A binder that covers a protein surface strips water from it, which is favorable for nonpolar groups but costly for polar ones unless they find new partners. The site considered here, on a peptidylprolyl isomerase from Mycobacteriales, mixes both kinds across its strands and loops. The binder is a nanobody, which has to match that chemistry mainly with its three variable loops, CDR1, CDR2 and CDR3.

Target sequence: MLAAPAFLAVAALAASCSSGTAAQSAPGAAGITCSYPDSGSPARPVDRPGSLNVPGYGTVPATLRTSAGEIGLTLDRSSAPCAVHSFASLVRQKYFVHTPCHRLTVPPAPVSLLQCGDPTGTGAGGPGYAVQDEPPTGLVPADGDPGAVVYPRGTVALSNHGVPDSGGSQFFLVYQDSPLPPTFSVLGQVDAASLPVLDAIVEAGADSATSPGDGHPLTPVTLQAVVLPAG

Starting nanobody: EVQLVESGGGLVQAGGSLRLSCAASGFTFSDFHMGWYRQAPGKQRVVVASILHNGHTLYPDSVKGRFTISRDNAKNTVYLQMNSLKPEDTAVYYCAKSWAISFGSGIHWGQGTQVTVSS

Here is the predicted structure of the unmutated complex.
């Protein structure tokens, strides 16, 4: 009995007993600590975002200036603060400039999304670091599809590679309710006024390069810029 | 038609090893990420390994260091080497065509292969 209590007191010493995770440091501010570990090689040079004092609330307006028109987004830090922080960092570093939306799914594919944010256009590219998962908690289960939830039309979410904490720079815009695993951090929503621009991209169609209804947009969509408000 | 056929499951003692194989056909294998998932009775199907088309591998913490995914693009085959097996690893293991380049018609699954780890 004896040794454990004393070491416990000392261990609190170390204080850093929970110190095994540097990313959990909480300075005196009300911010969140995020983790952005190395993952693969960056598709283009970019610095990882700062891990400390990340805002946990508020909205971030963003505009995708695409070759098919402007798509306004309202990002929600309370939904996925670490993912939104990374997205904003990538935008401010011009990471997405001249980056294709490389994938569009249309019927008969079972999901309805436009996927963007890989400067290589191959689907394997990311920023050289991983973004921790911040999965949604309020989405309803998909009927007849165990392990899936419904991402509503207008959702903006961070893509991943199927393993926990494997998101990077790739994101997708949902243009019609879609059953997907509950593993994609929701960044926010496409502004309602911009949904017609997204719908026009969809109406132009996709090839079936990977499977029926799942391929590249037939009219190429390029992110010419992504804009955040000053400050 | 996409087909994924798993093999190599069976009964093994705790601490033992198994190697699973998945033969794939009906798509350009080298263009896709592949994965292994498992489903224990009454549980959700969860990922245990992913391998990107460029060879990058990813593992959840629960199996990291014990499981190794690999691929042979010439044979259209993905493998899962499972070492230091625990009773908690008992599940049906499924090969999956992953989503990283494609959110195809969802995840394509094989029929699964049973792995049972006795204590």
């Amino acid at each position: 009995m004896l040794a454990a209590p004393a070491f416990l007191a000392v261990a609190a010493l170390a204080a850093s007993c929970s110190s095994g995770t540097a990313a959990q440091s909480a300075p005196g501010a009300a911010g969140i600590t995020c983790s952005y570990p190395d993952s693969g090689s960056p598709a283009r040079p970019v610095d990882r975002p700062g891990s400390l004092n990340v805002p946990g609330y508020g909205t971030v307006p963003a505009t995708l200036r695409t070759s098919a028109g402007e798509i306004g987004l309202t990002l929600d830090r309370s939904s996925a603060p670490c993912a939104v922080h990374s997205f904003a960092s990538l935008v401010r570093q011009k990471y997405f400039v001249h980056t294709p939306c490389h994938r569009l799914t249309v019927p008969p594919a079972p999901v309805s999304l436009l996927q963007c944010g890989d400067p290589t256009g191959t689907g394997a590219g990311g920023p050289g670091y991983a973004v921790q998962d911040e999965p949604p908690t309020g989405l309803v289960p998909a009927d007849g599809d165990p392990g899936a939830v419904v991402y509503p039309r207008g959702t903006v979410a961070l893509s991943n590679h199927g393993v926990p904490d494997s998101g990077g720079s790739q994101f997708f815009l949902v243009y019609q309710d879609s059953p997907l695993p509950p593993t994609f951090s929701v960044l926010g929503q496409v502004d309602a006024a911009s949904l017609p621009v997204l719908d026009a991209i969809v109406e132009a169609g996709a090839d079936s390069a990977t499977s029926p209804g799942d391929g590249h947009p037939l009219t190429p969509v390029t992110l010419q810029a992504v804009v955040l408000p000053a400050g | 038609e996409v087909q994924l056929v798993e093999s190599g499951g069976g009964l093994v003692q705790a601490g033992g090893s198994l190697r699973l194989s998945c033969a794939a056909s009906g798509f350009t294998f080298s263009d896709f990420h592949m994965g292994w998932y498992r489903q224990a009775p009454g549980k959700q199907r969860v990922v245990v390994a992913s391998i990107l088309h460029n060879g990058h591998t990813l593992y959840p913490d629960s199996v990291k260091g014990r499981f190794t995914i690999s691929r042979d693009n010439a044979k259209n085959t993905v493998y899962l080497q499972m070492n230091s097996l625990k009773p908690e690893d008992t599940a049906v293991y499924y090969c999956a065509k992953s989503w990283a380049i494609s959110f195809g018609s969802g995840i394509h699954w094989g029929q699964g292969t049973q792995v049972t780890v006795s204590s």

Every structure and binding outcome below is computed, and none is measured. Residues are numbered sequentially along each chain, not by an antibody scheme. All swaps are in the nanobody, and each mutant is compared with the parent, meaning the best design up to that point.

## Mutant 1: Ser102Tyr

Ser102, in CDR3, only grazes the target's Arg103. Replacing it with tyrosine is predicted to diminish binding, so the parent stands. The mutant cannot be placed reliably on the target, which leaves its contacts unknown. Tyrosine keeps a hydroxyl but carries it on a large ring, and there may be too little room for that here.

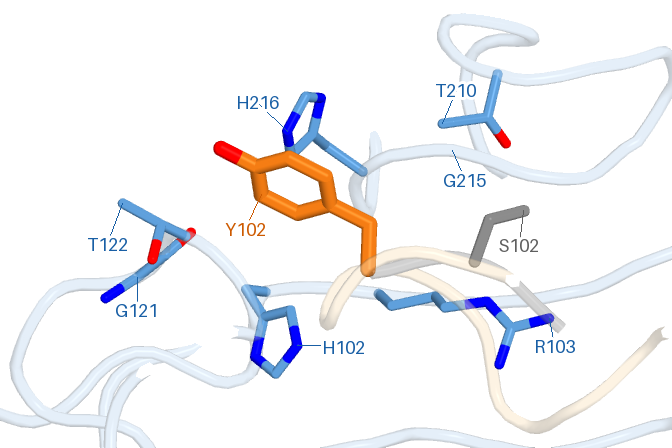
Ser102Tyr is overlaid on the parent's pose near target Arg103, Thr122 and His216, with the old side chain gray, the new one orange and target residues blue. Throughout, dashed lines are the polar contacts of just the one model drawn; the text follows the consensus of the predictions, so the two can differ.

## Mutant 2: Asn54Asp

In CDR2, Asn54 rests against the target's Ala124, and this swap turns its amide into a carboxylate. The mutant is predicted to bind worse and is dropped. No dependable model of the complex emerges. Since the two side chains are nearly the same shape, the likely cause is the added charge or the loss of a hydrogen bond donor.

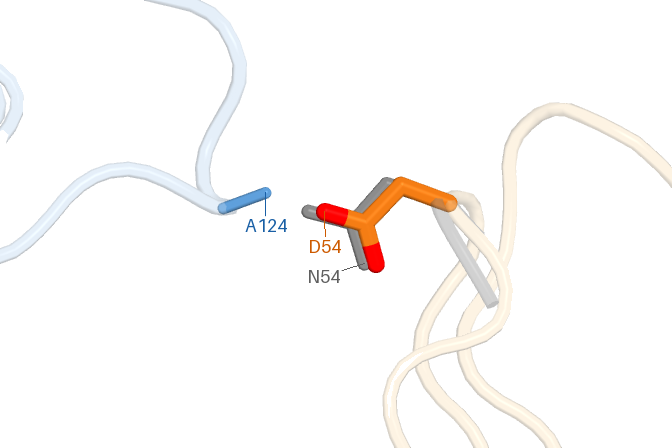
Asn54Asp is overlaid on the parent's pose beside target Ala124.

## Mutant 3: Asn54Leu

The same asparagine, lying on target Ala124, now becomes leucine. Predicted binding diminishes, and the parent is kept. The pose is again uncertain. Leucine is uncharged, so charge cannot explain both results at this position, and a simpler inference is that the amide itself is useful.

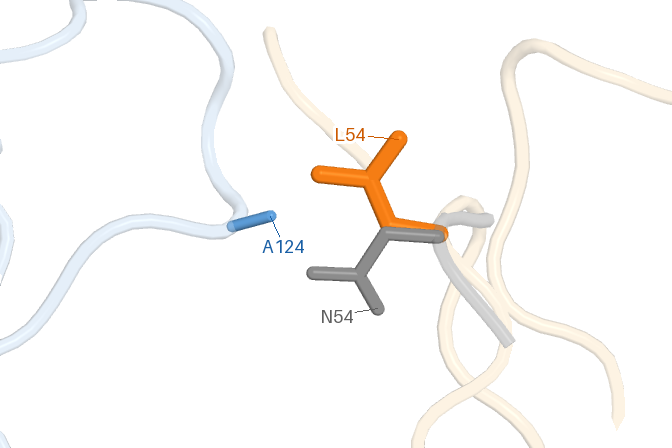
Asn54Leu is superimposed on the parent's pose next to target Ala124.

## Mutant 4: Trp99Arg

Trp99 in CDR3 makes only marginal contact with the target's Arg103. Arginine in its place is predicted to boost binding, and this mutant becomes the parent. Arg99 lies against target Thr210. A flexible side chain with a water-friendly tip may suit this spot better than a rigid ring that contributes little contact. No salt bridge appears, so charge pairing is not an evident explanation.

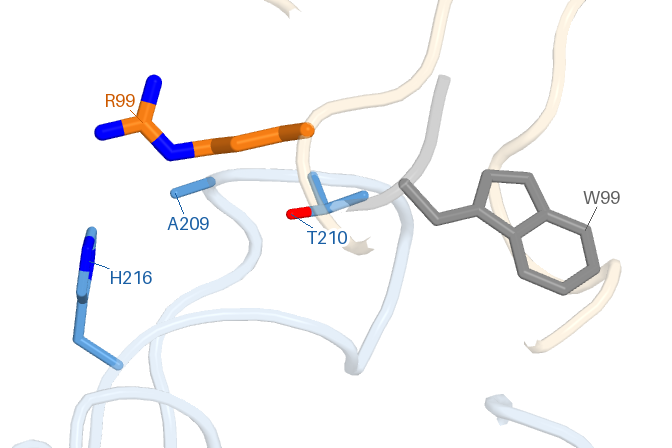
Trp99Arg is shown near target Ala209, Thr210 and His216, with the previous binder overlaid on the new pose.

## Mutant 5: Leu52Asn

Leu52 in CDR2 touches both Ala124 and His161 of the target. With asparagine here, the nanobody is predicted to bind far worse, so leucine stays. The mutant has no trustworthy pose. Asparagine is close to leucine in size but polar, which suggests that a nonpolar surface is needed between these two target loops.

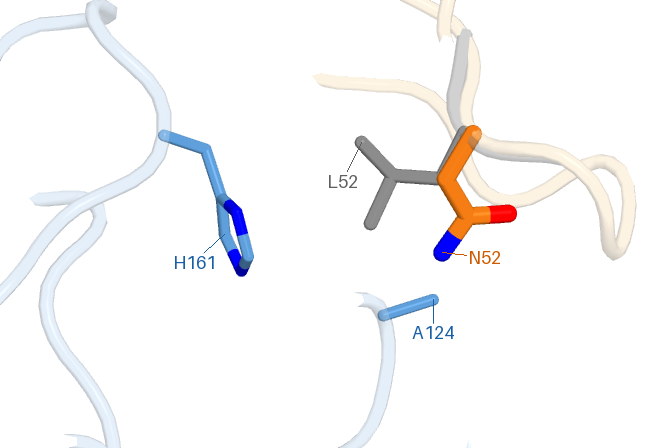
Leu52Asn is overlaid on the parent's pose with target Ala124 and His161.

## Mutant 6: Asn54Leu with Arg99 present

Leucine again replaces Asn54, which still sits on target Ala124, this time in the parent carrying Arg99. The swap is predicted to diminish binding sharply and is not kept. The modelling gives no firm placement to inspect. Leucine beside alanine looks like a reasonable hydrophobic match, but losses in two backgrounds suggest that it cannot replace what the amide provides.

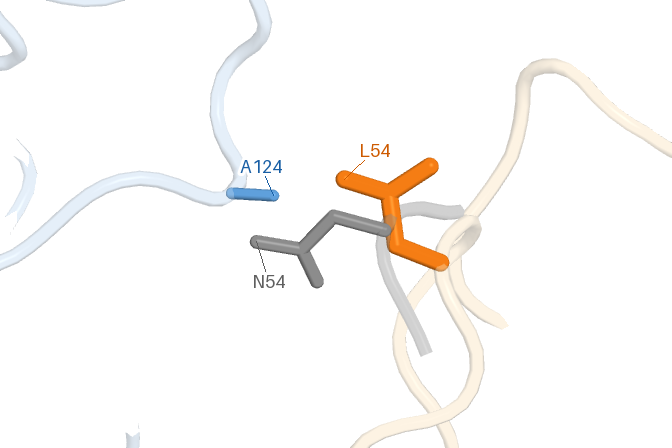
Asn54Leu is shown beside target Ala124.

## Mutant 7: Tyr59Trp

Tyr59, at the end of CDR2, just brushes the target's Val163. The tryptophan mutant is predicted to bind much worse, leaving the parent in place. It yields no reliable pose, and so faint an original contact does not explain so large a loss. One possibility is that the bigger ring disturbs the nanobody's own packing around CDR2.

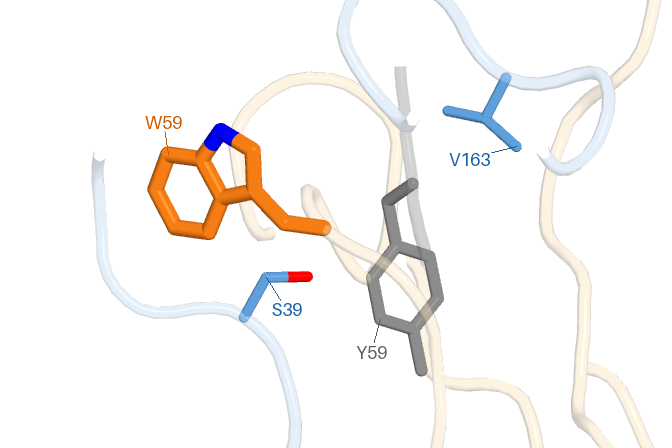
Tyr59Trp is overlaid on the parent's pose near target Ser39 and Val163.

## Mutant 8: Leu58Tyr, Ser102Met and Phe103Tyr

Three side chains grow at once. In the parent, Leu58 of CDR2 lies across target His161, Val163 and Ser166. In CDR3, Ser102 skims target His161 and Gly162, while Phe103 nestles against target Arg103, Leu113 and Leu180.

Together the swaps are predicted to diminish binding greatly, and none is carried forward. The complex is too uncertain to read contacts from. Extra bulk could crowd the interface, or the hydroxyl of Tyr103 could be unwelcome among leucines, but the loss cannot be assigned to any single swap.

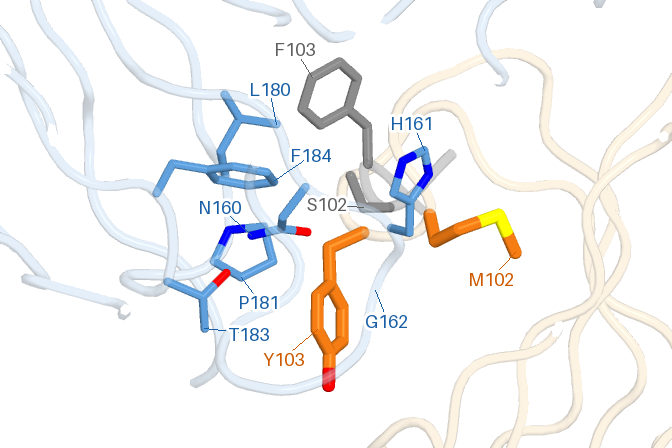
Phe103Tyr and Ser102Met are shown with target residues including His161, Gly162, Leu180 and Phe184.

## Mutant 9: His33Ile

His33 in CDR1 leans on the target's Ala124, and the swap substitutes a branched, nonpolar isoleucine. This mutant is predicted to bind better and takes over as the parent. Ile33 has only a glancing contact with target His161, so the contacts do not account for the gain. Removing histidine may let neighboring residues settle more comfortably.

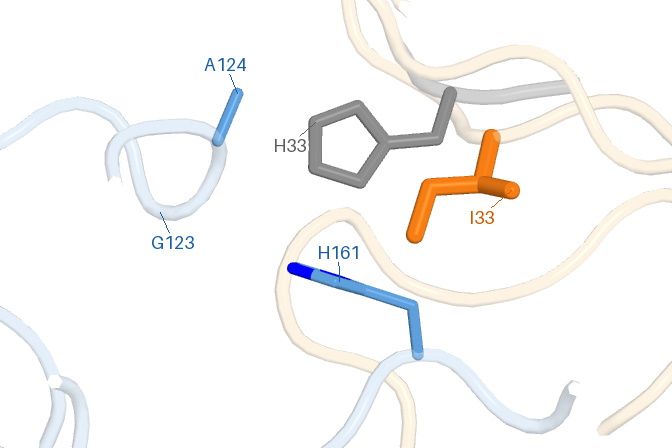
His33Ile is shown near target Gly123, Ala124 and His161.

## Mutant 10: Leu58Val

Leu58, which spans target His161, Val163 and Ser166, is now changed alone, to valine. Binding is predicted to be far worse, and the parent keeps its leucine. No convincing pose is found. Valine is also nonpolar but is shorter and branches closer to the backbone, so reach and shape probably matter here along with hydrophobicity.

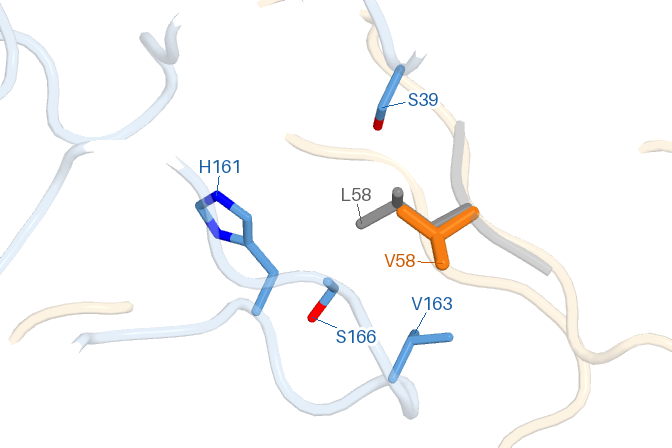
Leu58Val is overlaid on the parent's pose among target Ser39, His161, Val163 and Ser166.

## Mutant 11: Ile33Asp, Ser102Asp and Ser105Val

This mutant introduces two acids and a small nonpolar residue. Beforehand, Ile33 in CDR1 scarcely reaches target His161, Ser102 in CDR3 sits against that same histidine, and Ser105, also in CDR3, has no consistent partner on the target.

The combination is predicted to boost binding greatly, and all three swaps pass into the new parent. Asp102 forms a salt bridge with target Arg103 and a hydrogen bond to Ser159 while staying against His161. Val105 meets target Pro110, and Asp33 makes no lasting contact. In CDR2, His53 gains a hydrogen bond to target Thr122, and His56 gains one to the backbone of target Gly40.

A short carboxylate with both a countercharge and a donor nearby is well placed to repay the cost of losing water, and valine suits a proline ring. Both are plausible contributors, though no mutant separates the three swaps.

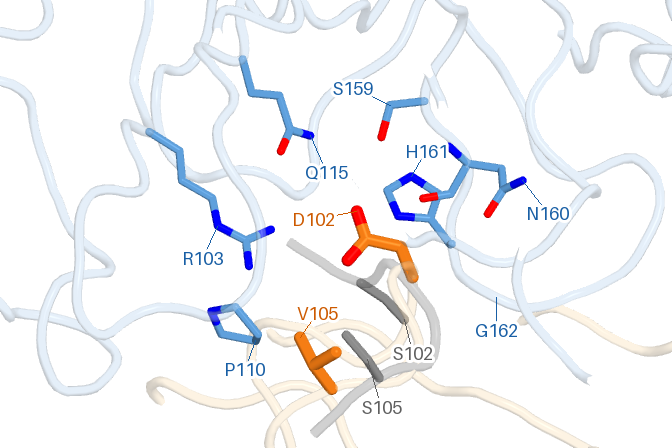
Ser102Asp and Ser105Val are shown with target residues including Arg103, Pro110, Ser159 and His161.

## Mutant 12: Leu58Asn

In the new parent, Leu58 still covers target His161, Val163 and Ser166. Swapping in asparagine is predicted to diminish binding severely, so the parent is unchanged. Asn58 retains the contacts with Val163 and Ser166 but loses His161. Taken with the valine result, this suggests that the patch needs both the length and the nonpolar surface of leucine.

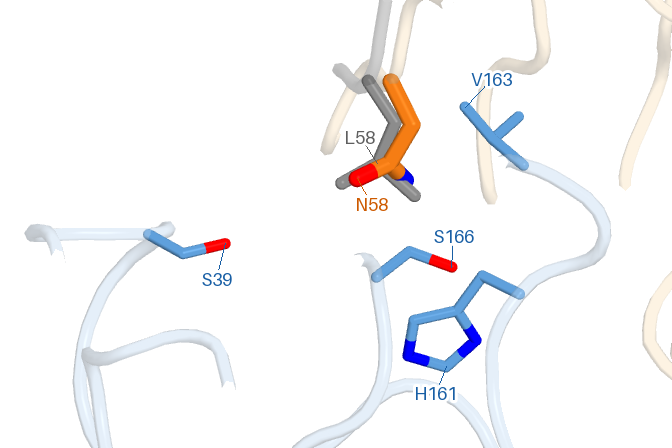
Leu58Asn is shown with target Ser39, His161, Val163 and Ser166.

## Mutant 13: Asp31Ser, Arg99Lys and Gly106Tyr

Neither Asp31 in CDR1 nor Gly106 in CDR3 has a regular contact with the target, while Arg99 lies on target Thr210. With all three replaced, the mutant is predicted to bind about as well as the parent, which is retained.

Ser31 remains unengaged, and Lys99 keeps the Thr210 contact. Tyr106 reaches target Ala109, Pro110, Ser211 and Asp214, and the nanobody's Pro60 now touches target Pro164, but Asp102 loses its hydrogen bond to target Ser159. Gains and losses may cancel, or each may matter little. Either way, a wider footprint need not improve the prediction.

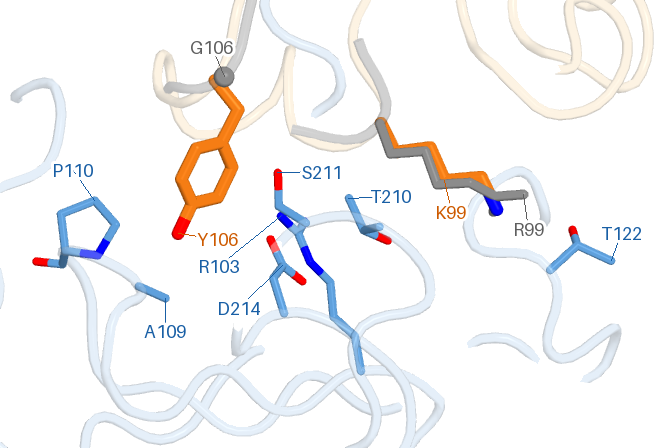
Gly106Tyr and Arg99Lys are shown with target residues including Ala109, Pro110, Thr210, Ser211 and Asp214.

## Mutant 14: Leu52Asp

Aspartate replaces Leu52 where it meets target Ala124 and His161. The mutant is predicted to bind far worse and is set aside. Asp52 holds no stable contact, and neighboring His53 comes away from target Thr122 and Ala124, losing a hydrogen bond to Thr122. New contacts from Arg99 to target Ser211 and from Val105 to target Val111 do not compensate. As with asparagine, a polar group seems a poor substitute for leucine, which may also help hold this part of CDR2 against the target.

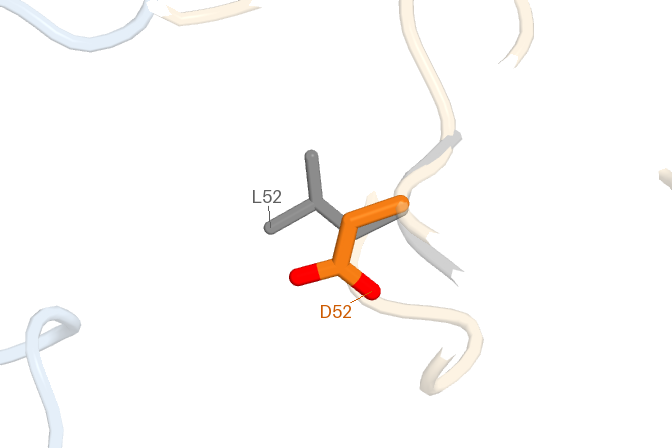
Leu52Asp is shown with the parent overlaid on the mutant's pose and no target residue near enough to draw.

## Mutant 15: Phe103Val

The nanobody's Phe103 sits among target Arg103, Leu113, Phe172, Leu180 and Phe184. Shrinking it to valine is predicted to diminish binding, so phenylalanine stays.

The pose shifts, and Val103 touches target Pro181 instead. Asp102 loses its bonds to target Arg103 and Ser159, and His56 loses its bond to the target's Gly40 backbone. Phe32 picks up target Thr210, while Arg99 gains a salt bridge with target Asp214 but also approaches the like charge of Arg103. The ring probably anchors CDR3 in a largely nonpolar pocket, keeping the polar contacts aligned.

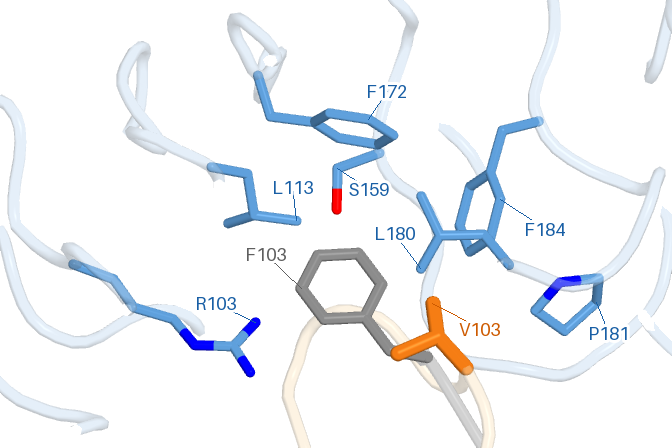
Phe103Val is shown with target residues including Arg103, Leu113, Phe172, Leu180, Pro181 and Phe184.

## The resulting design

The best design is mutant 11: EVQLVESGGGLVQAGGSLRLSCAASGFTFSDFDMGWYRQAPGKQRVVVASILHNGHTLYPDSVKGRFTISRDNAKNTVYLQMNSLKPEDTAVYYCAKSRAIDFGVGIHWGQGTQVTVSS

It differs from the start by His33Asp, Trp99Arg, Ser102Asp and Ser105Val. It is predicted to bind far better than the start, and its interface is modelled with confidence.

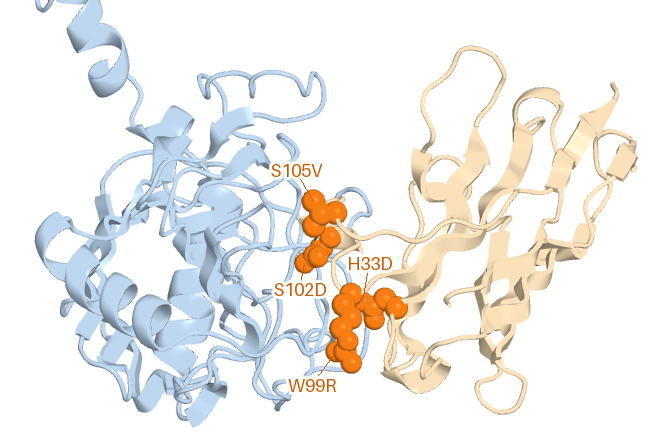
The whole final complex is shown with the target pale blue, the nanobody pale orange and the side chains that differ from the start as orange spheres.

## What this target wants

In CDR3, the predictions favor phenylalanine at 103 for the pocket lined by target Leu113, Phe172, Leu180 and Phe184. They also favor aspartate at 102, facing target Arg103 and Ser159, and valine at 105, against target Pro110, although these two are supported only as a set with Asp33. Position 99 does better with arginine than tryptophan, and lysine appears tolerable in the one combination tried. Position 33 need not touch the target.

In CDR2, they favor leucines at 52 and 58, both against target His161, with framework Val47 joining Leu58 on target Val163. The polar residues between them supply hydrogen bonds in the final model: His53 to target Thr122, Asn54 to the backbone of target Ala124, and His56 to target Ser39 and the Gly40 backbone.

The predictions argue against polar replacements for either leucine, shortening 58 or 103 to valine, giving up the amide at 54, and installing tryptophan at 59 or tyrosine at 102. Overall, they favor closely fitted nonpolar side chains flanked by polar ones that each have a partner on the target.